# Shaping a nanobody against a Prasinovirus GxxExxY protein

A proline sits in the short loop between a helix and a strand of the target, a GxxExxY protein from an unclassified Prasinovirus. The sequence shown may be just one domain of that protein, and the binder is a 125-residue nanobody. All structures and all effects of sequence changes described here come from computation, not measurement.

Target sequence: MADLVRDVTQAVWTALGPGYSESVYHNAMEVALRKRGVPYETERIIPVTYDGHNVGNVRADIIIDNKIVIEIKSVSRMTEQFRIQIQKYMELTGCKEGYLVNFPTTDSVVHVEYIN

Starting nanobody: DVQLVESGGGSVQAGGSLRLSCAASGKTSSLLLMGWFRQAPGKEREGVAAGAVRYDFTYYADSVKGRFTVSLDNAENTVYLQMNSLKPEDTALYYCAAGSETGSLRNIFSVFDYWGQGTQVTVSS

Co-folded model of the target and the binder:
């Protein structure tokens, strides 16, 4: 599974390169998963509750097998806030593995970071 | 250019079990998803269960979750459907299906390209 996320991310980056919005890379990752025979869930809405009340929702980018959360960014610099976000999504979904993926804004190396 | 042949259908009483089998032949190396559909008289065909060929992943319709189990035997190009705790509303013609792509969970039952002829399952009360 770890090699799957890295392979998909690299394949998308090799084909598209820099210059697109985050949503373009997200959609391309979905195509790559479909072509590799990987069923997935996309844009799952996760309610946040406080004392029995819904106080907001968050949206996970890609979930595989209720075990893996993938969060996709297209930024010039990764921040600790992104790591906190995916860890929170893992707590809320029960997924035991997370992958933080960044498609850089310039011609650089894609980032795939495992979060447990 | 993929042929799917179902077997294992029959009649059982409510609460009983059946195991369906589907053998794939032809150009099976392109298949990435296999699964089962059913159609009751006067109803539209509906997805029942799907399994990924290359990954340990299964998906079920809500109406059968916890009662039915899909499994794949890649060495024999065969998909199975174990049906337990059968109910009269499970009575239908059951179709094996296969696809050369997968989909998201929202449309996973919309991506199948190949279909078998169907095997009848009848559950009496």
């Amino acid at each position: 599974m770890a090699d799957l996320v890295r392979d998909v991310t690299q394949a998308v980056w090799t084909a598209l390169g820099p210059g697109y919005s985050e949503s373009v890379y997200h959609n391309a990752m979905e195509v790559a998963l479909r072509k590799r025979g990987v069923p997935y869930e996309t844009e799952r809405i996760i309610p946040v509750t406080y004392d029995g009340h819904n106080v907001g929702n968050v949206r996970a980018d890609i979930i595989i097998d209720n075990k893996i959360v993938i969060e996709i960014k297209s930024v010039s610099r990764m921040t600790e806030q992104f790591r906190i976000q995916i860890q929170k999504y893992m707590e809320l979904t029960g997924c035991k593995e997370g992958y933080l993926v960044n498609f850089p804004t310039t011609d650089s190396v894609v980032h795939v970071e495992y979060i447990n | 250019d993929v042929q799917l042949v179902e077997s294992g259908g029959g009649s059982v009483q409510a609460g009983g079990s059946l195991r369906l089998s589907c053998a794939a032949s032809g150009k099976t190396s392109s298949l990435l998803l296999m699964g089962w559909f059913r159609q009751a008289p006067g109803k539209e065909r509906e997805g029942v269960a799907a399994g990924a060929v290359r990954y340990d992943f299964t998906y079920y319709a809500d109406s059968v979750k916890g009662r039915f189990t899909v499994s794949l035997d890649n060495a024999e190009n065969t998909v199975y459907l174990q049906m337990n705790s059968l109910k009269p509303e499970d009575t239908a013609l059951y179709y094996c299906a296969a696809g050369s792509e997968t989909g998201s969970l929202r449309n996973i039952f919309s991506v199948f390209d190949y279909w078998g002829q169907g095997t009848q399952v009848t559950v009496s009360s």

Numbering runs sequentially along each chain and follows no antibody scheme. The proline is target Pro39, in the loop from Gly37 to Tyr40. The helix before it ends with Arg34, Lys35 and Arg36, and the strand after it begins with Glu41 and Thr42. The nanobody initially meets this stretch with all three of its binding loops, CDR1, CDR2 and CDR3.

Each candidate carries one or more swaps in the nanobody and is compared with its parent, the best design so far.

## 1. Candidate S104D

Q: Is predicted binding preserved, improved or reduced following S104D?

A: Preserved. Ser104, in CDR3, rests against target Tyr40. Aspartate keeps that contact and also reaches target Thr42, while binder Tyr55 loses touch with target Met1. A short, charged side chain seems tolerable here but brings no clear gain, so the parent stays.

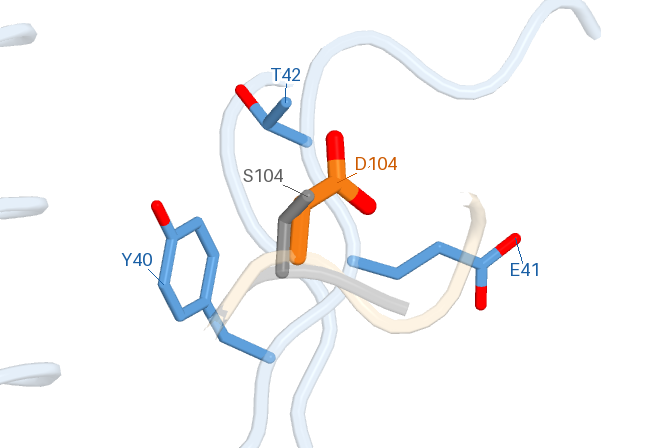
S104D is shown with the old side chain in gray, the new one in orange, and target Tyr40, Glu41 and Thr42 in blue. These views use one predicted model apiece and draw its polar contacts as dashes; some don't hold up in repeat predictions, and the text doesn't count them.

## 2. Candidate Y55E/S104D/I108G

Q: Would Y55E/S104D/I108G be expected to bind less well than the parent?

A: Yes, weaker binding is predicted, and the candidate cannot be placed reliably on the target. In the parent, Tyr55 of CDR2 covers target Met1, Gly37 and Val38, and Ile108 of CDR3 grazes Pro39. Glutamate brings charge to a largely nonpolar patch, and glycine removes a side chain altogether. Since S104D alone is tolerated, suspicion falls on these two swaps, though neither is isolated.

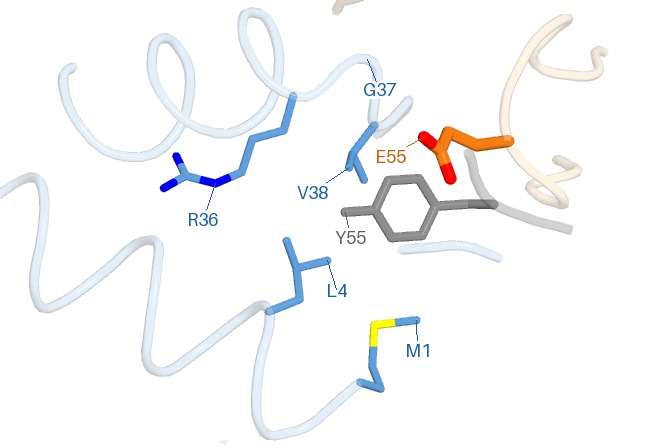
Y55E is shown with target Met1, Leu4, Arg36, Gly37 and Val38.

## 3. Candidate S104I

Q: Weaker or stronger in the prediction: the nanobody with S104I?

A: Weaker. Serine's contact with target Tyr40 gives way to an uncertain arrangement of the two proteins. An aromatic neighbor might seem to invite a hydrophobic side chain, but isoleucine is both larger than serine or aspartate and unable to form side-chain hydrogen bonds. Either difference could matter.

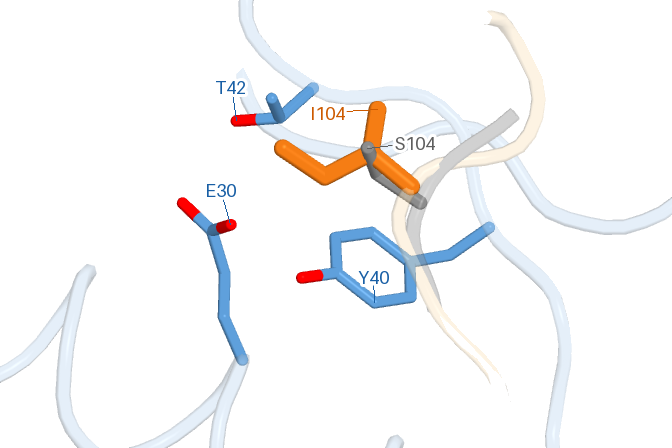
S104I is shown with target Glu30, Tyr40 and Thr42.

## 4. Candidate E101Q

Q: Suppose E101Q is introduced. What happens to the modelled binding?

A: It probably weakens, and no dependable complex emerges. Glu101 of CDR3 lies against target Lys35 and forms a salt bridge with it. Glutamine has almost the same shape without the negative charge, which suggests that the charge pairing helps hold CDR3 at the end of the helix.

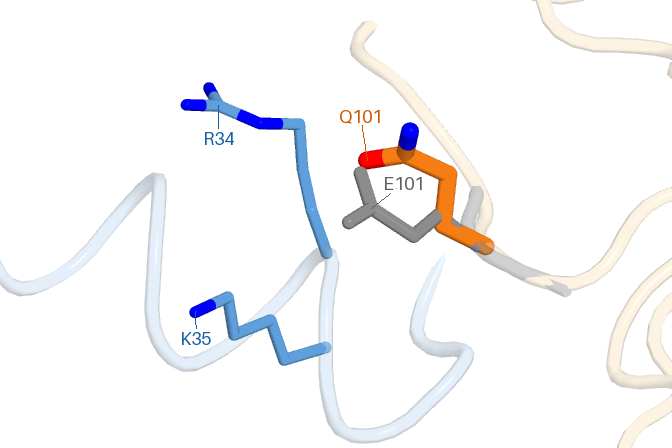
E101Q is shown with target Arg34 and Lys35.

## 5. Candidate T102S

Q: Is computed binding preserved, improved or reduced following T102S?

A: Greatly improved, and this candidate becomes the parent. Thr102 of CDR3 nestles against target Gly37, Val38 and Pro39. It makes a backbone-to-backbone hydrogen bond with Arg34 and also hydrogen-bonds to the backbone of Val38. Serine retains all of this, so the contacts do not explain the gain. Possibly, dropping threonine's methyl group eases a tight fit while keeping the hydroxyl.

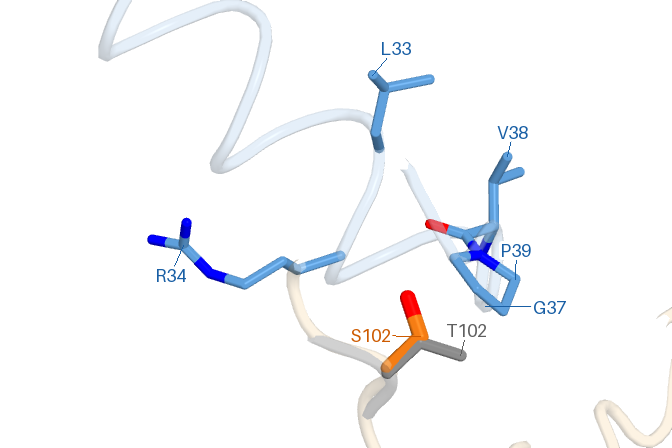
T102S is shown with target Leu33, Arg34, Gly37, Val38 and Pro39.

## 6. Candidate Y55S/S104R/I108V

Q: Would Y55S/S104R/I108V be expected to bind less well than the parent, which now carries Ser102?

A: Yes, much weaker binding is predicted, with no trustworthy placement on the target. Serine removes the ring that covers target Met1, Gly37 and Val38. Arginine puts a long, positive side chain beside target Tyr40, and valine shortens the residue resting on Pro39. Lost coverage and added bulk are both plausible causes, but their effects cannot be separated.

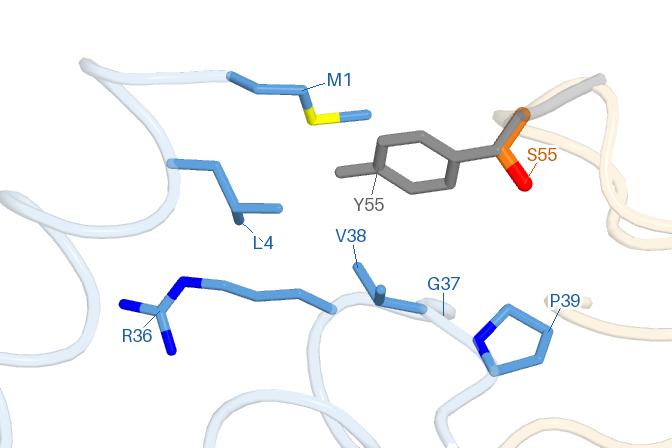
Y55S is shown with target Met1, Leu4 and Arg36 through Pro39, with the variant laid onto the earlier design's pose.

## 7. Candidate Y55F/S102E/S104P

Q: Weaker or stronger, as modelled: the nanobody with Y55F/S102E/S104P?

A: Far weaker, and the position of the binder becomes uncertain. Phenylalanine keeps the ring at 55 and loses only the hydroxyl. The CDR3 swaps are chemically more drastic: glutamate brings length and charge to where Ser102 meets the backbone of target Val38, and proline restricts the binder's backbone beside target Tyr40. They are the likelier culprits, although no swap is tested alone.

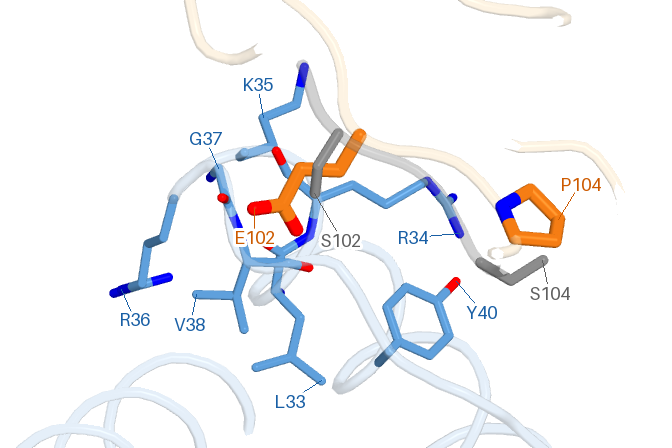
S102E and S104P are shown with target Leu33 through Val38 and Tyr40, with the variant laid onto the earlier design's pose.

## 8. Candidate S104T

Q: Suppose S104T is introduced. What is expected to happen to binding?

A: It likely improves, and Thr104 joins Ser102 in the new parent. Threonine touches target Tyr40 just as serine does, so the contacts offer no clear reason. Its extra methyl may fit the ring better or steady the loop. Taken with the tolerated aspartate and the less favorable isoleucine, both tried on the starting design, this suggests a preference for a small, polar side chain.

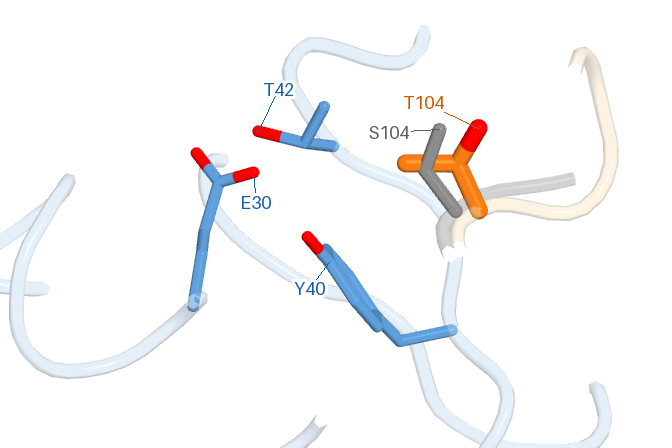
S104T is shown with target Glu30, Tyr40 and Thr42.

## 9. Candidate D56S

Q: Is predicted binding preserved, improved or reduced following D56S?

A: Preserved, and the parent is unchanged. Asp56 of CDR2 only brushes target Asp65, and serine does the same. Removing one of two like charges could help in principle, but this position is probably too peripheral for it to matter.

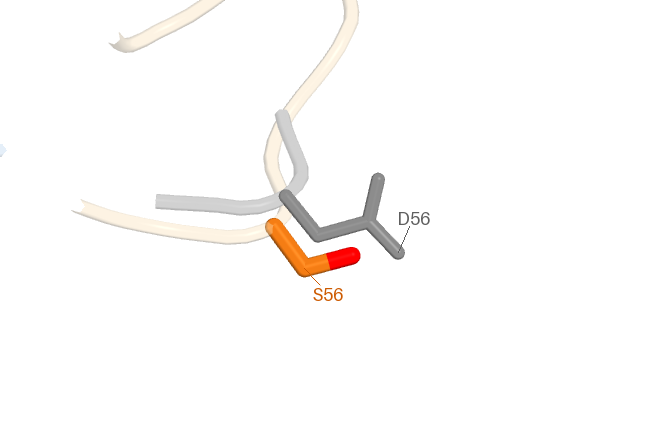
D56S is shown with no target residue near enough to be drawn.

## 10. Candidate L32A/S102A/L105I

Q: Would L32A/S102A/L105I be expected to bind less well than the parent?

A: Yes, much weaker binding is predicted. In CDR1, shrinking Leu32 to alanine keeps the contact with target Arg36 but loses Gly37. Ala102 keeps the backbone bond to Arg34 but, lacking a hydroxyl, loses the hydrogen bond to Val38. In CDR3, Ile105 retains leucine's backbone bond to target Tyr40 and its contact with Glu41, and adds packing against Tyr40.

CDR2 also changes partners. Binder Tyr55 leaves Gly37 and Val38 to hydrogen-bond with target Asp7 and Arg36, and binder Phe57 comes off Pro39. The new bonds evidently do not compensate. The missing hydroxyl at 102 is a plausible cause, but any of the swaps could contribute.

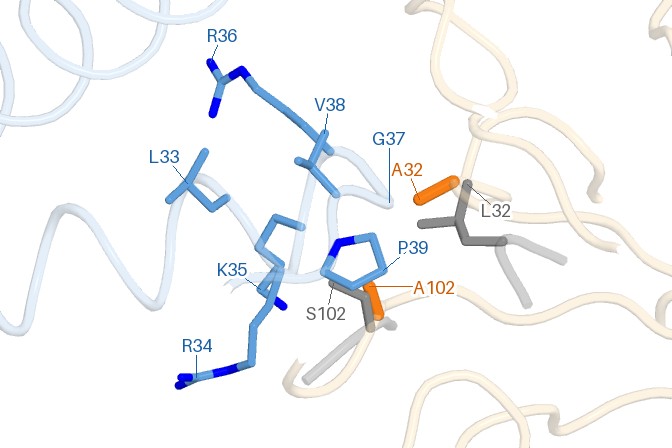
S102A and L32A are shown with target Leu33 through Pro39.

## 11. Candidate A52V/Y55K/E101H

Q: Weaker or stronger by prediction: the nanobody with A52V/Y55K/E101H?

A: Far weaker, with no convincing docked arrangement. Valine enlarges Ala52 of CDR2, which already touches target Pro39. Lysine replaces the ring lying on target Gly37 and Val38, and histidine removes the negative partner of target Lys35. That last change echoes E101Q, although the other swaps may share the blame.

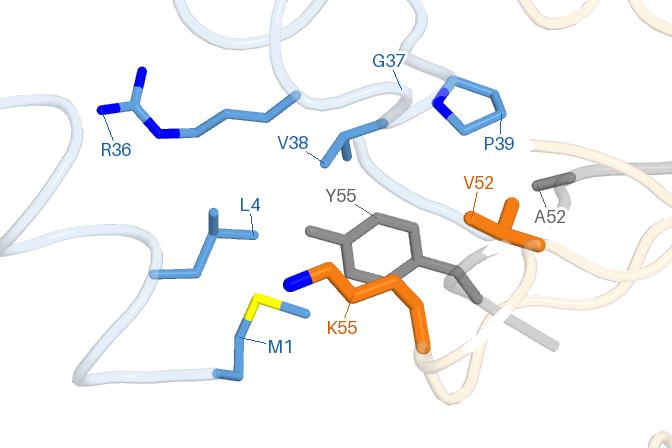
Y55K and A52V are shown with target Met1, Leu4 and Arg36 through Pro39.

## 12. Candidate G103A

Q: Suppose G103A is introduced. What happens to the computed binding?

A: It probably weakens sharply, and the complex is no longer well defined. Gly103 of CDR3 makes a backbone-to-backbone hydrogen bond with target Tyr40. Alanine has the same backbone groups, so the likely problem is that its methyl has no room, or that the loop needs a bend that only glycine adopts easily.

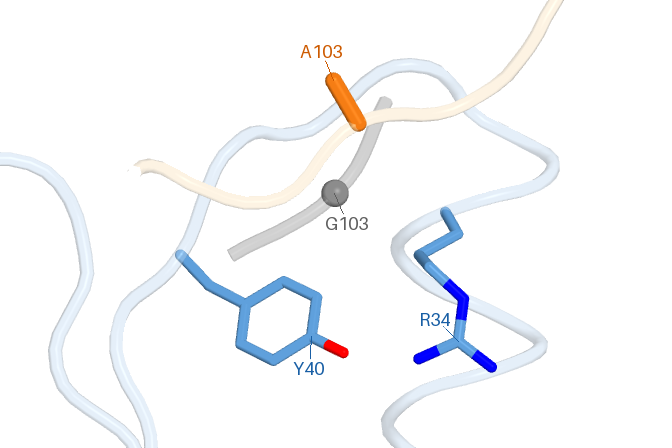
G103A is shown with target Arg34 and Tyr40.

## 13. Candidate L105T

Q: Is modelled binding preserved, improved or reduced following L105T?

A: Greatly reduced. Threonine keeps the backbone bond to target Tyr40 but loses leucine's contact with Glu41. Elsewhere, binder Phe57 gains contact with target Met1 and Ile64, while binder Tyr55 slips off Gly37. Leucine's longer nonpolar side chain may help seat the loop. Threonine and the isoleucine of candidate 10 both branch next to the backbone, so shape may matter too.

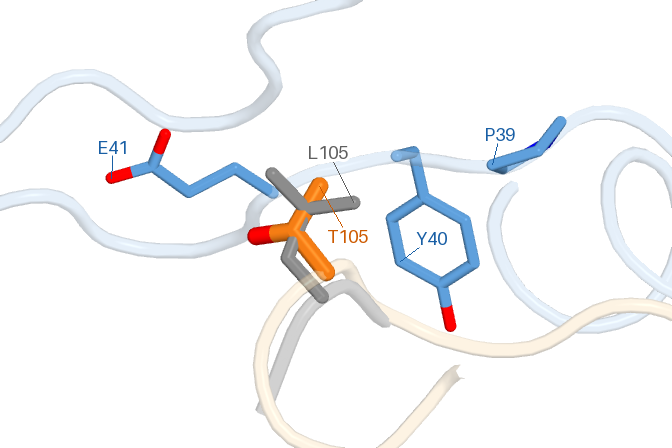
L105T is shown with target Pro39, Tyr40 and Glu41.

## 14. Candidate S102W

Q: Would S102W be expected to bind less well than the parent?

A: Yes, much weaker binding is predicted, and the nanobody finds no reliable seat. Ser102 fits against target Gly37, Val38 and Pro39, hydrogen-bonded to the backbones of Arg34 and Val38. Tryptophan replaces its hydroxyl with a large double ring. A cramped space would explain both this result and serine's advantage over threonine.

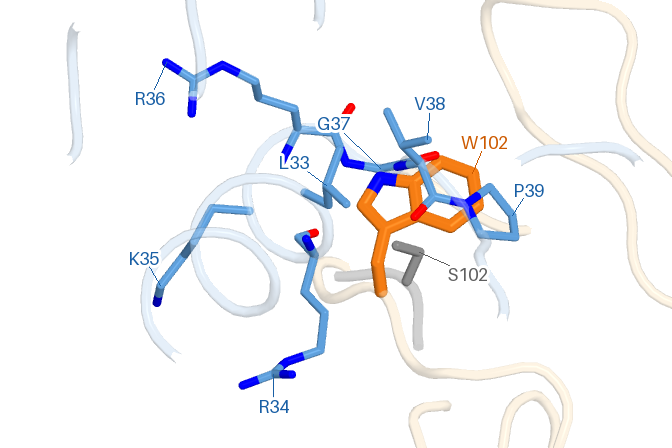
S102W is shown with target Leu33 through Pro39, with the variant laid onto the earlier design's pose.

## 15. Candidate L32A/A52S/F57I

Q: Weaker or stronger in the prediction: the nanobody with L32A/A52S/F57I?

A: Stronger, and all three swaps are kept. Ala32 only skims target Lys35, Arg36 and Gly37, where leucine lies against the latter two. Ser52 trades alanine's contact with Pro39 for a hydrogen bond to the backbone of Gly37. Ile57 keeps phenylalanine's contacts with target Pro39 and Asp65 and adds Met1 and Val38.

Binder Glu101 also gains contact with Arg34, and binder Leu105 with Pro39, while Tyr55 loses Gly37. The new hydrogen bond and wider nonpolar coverage may explain the gain, but no single swap can be credited. L32A appears in candidate 10 too, so its own effect remains unclear.

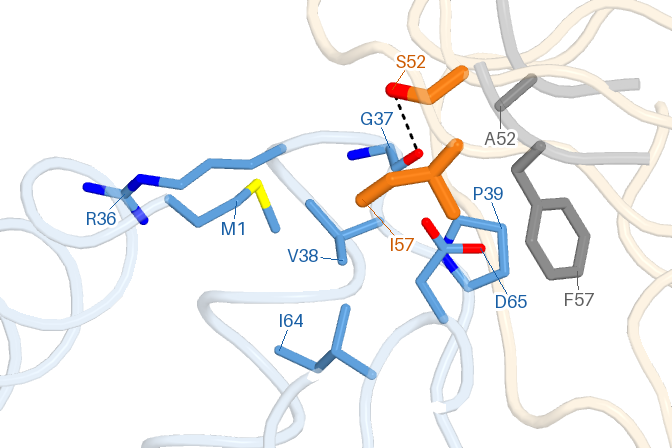
F57I and A52S are shown with target Met1, Arg36 through Pro39, Ile64 and Asp65.

## The resulting design

The best design overall is candidate 15, which carries L32A/A52S/F57I/T102S/S104T relative to the start. Its predicted binding is far better than that of the starting nanobody, and its interface is modelled with confidence.

Final nanobody: DVQLVESGGGSVQAGGSLRLSCAASGKTSSLALMGWFRQAPGKEREGVAAGSVRYDITYYADSVKGRFTVSLDNAENTVYLQMNSLKPEDTALYYCAAGSESGTLRNIFSVFDYWGQGTQVTVSS

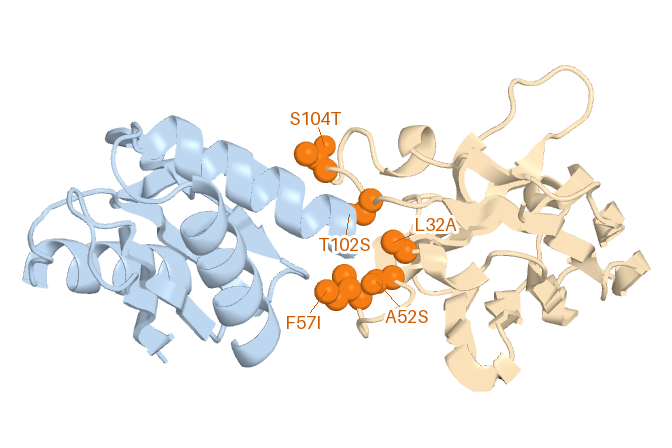
The whole final complex is shown with the target in pale blue, the binder in pale orange and the side chains that differ from the start as orange spheres.

## What this target wants from a binder

The predictions favor a CDR3 that follows the target closely from Arg34 to Glu41, with binder residues 102, 103 and 105 forming backbone hydrogen bonds to Arg34 and Tyr40. They favor a negative charge at 101 for target Lys35, serine at 102 for the backbone of Val38, and glycine at 103. Threonine does best at 104, beside target Tyr40, and leucine at 105, across Pro39 to Glu41.

Around this core, the favored design covers the target's nonpolar patch with Tyr55 on Leu4 and Val38, Ile57 on Met1, Val38 and Pro39, and Ile108 on Pro39. Ser52 bonds to the backbone of Gly37. These choices are less certain, because the positions change only in combination. Position 56 accepts either aspartate or serine.

The predictions argue against neutralizing 101, adding bulk at 102 or 103, placing isoleucine at 104, or shortening 105 to threonine. Here they reward small side chains where the two backbones meet, with nonpolar coverage around them.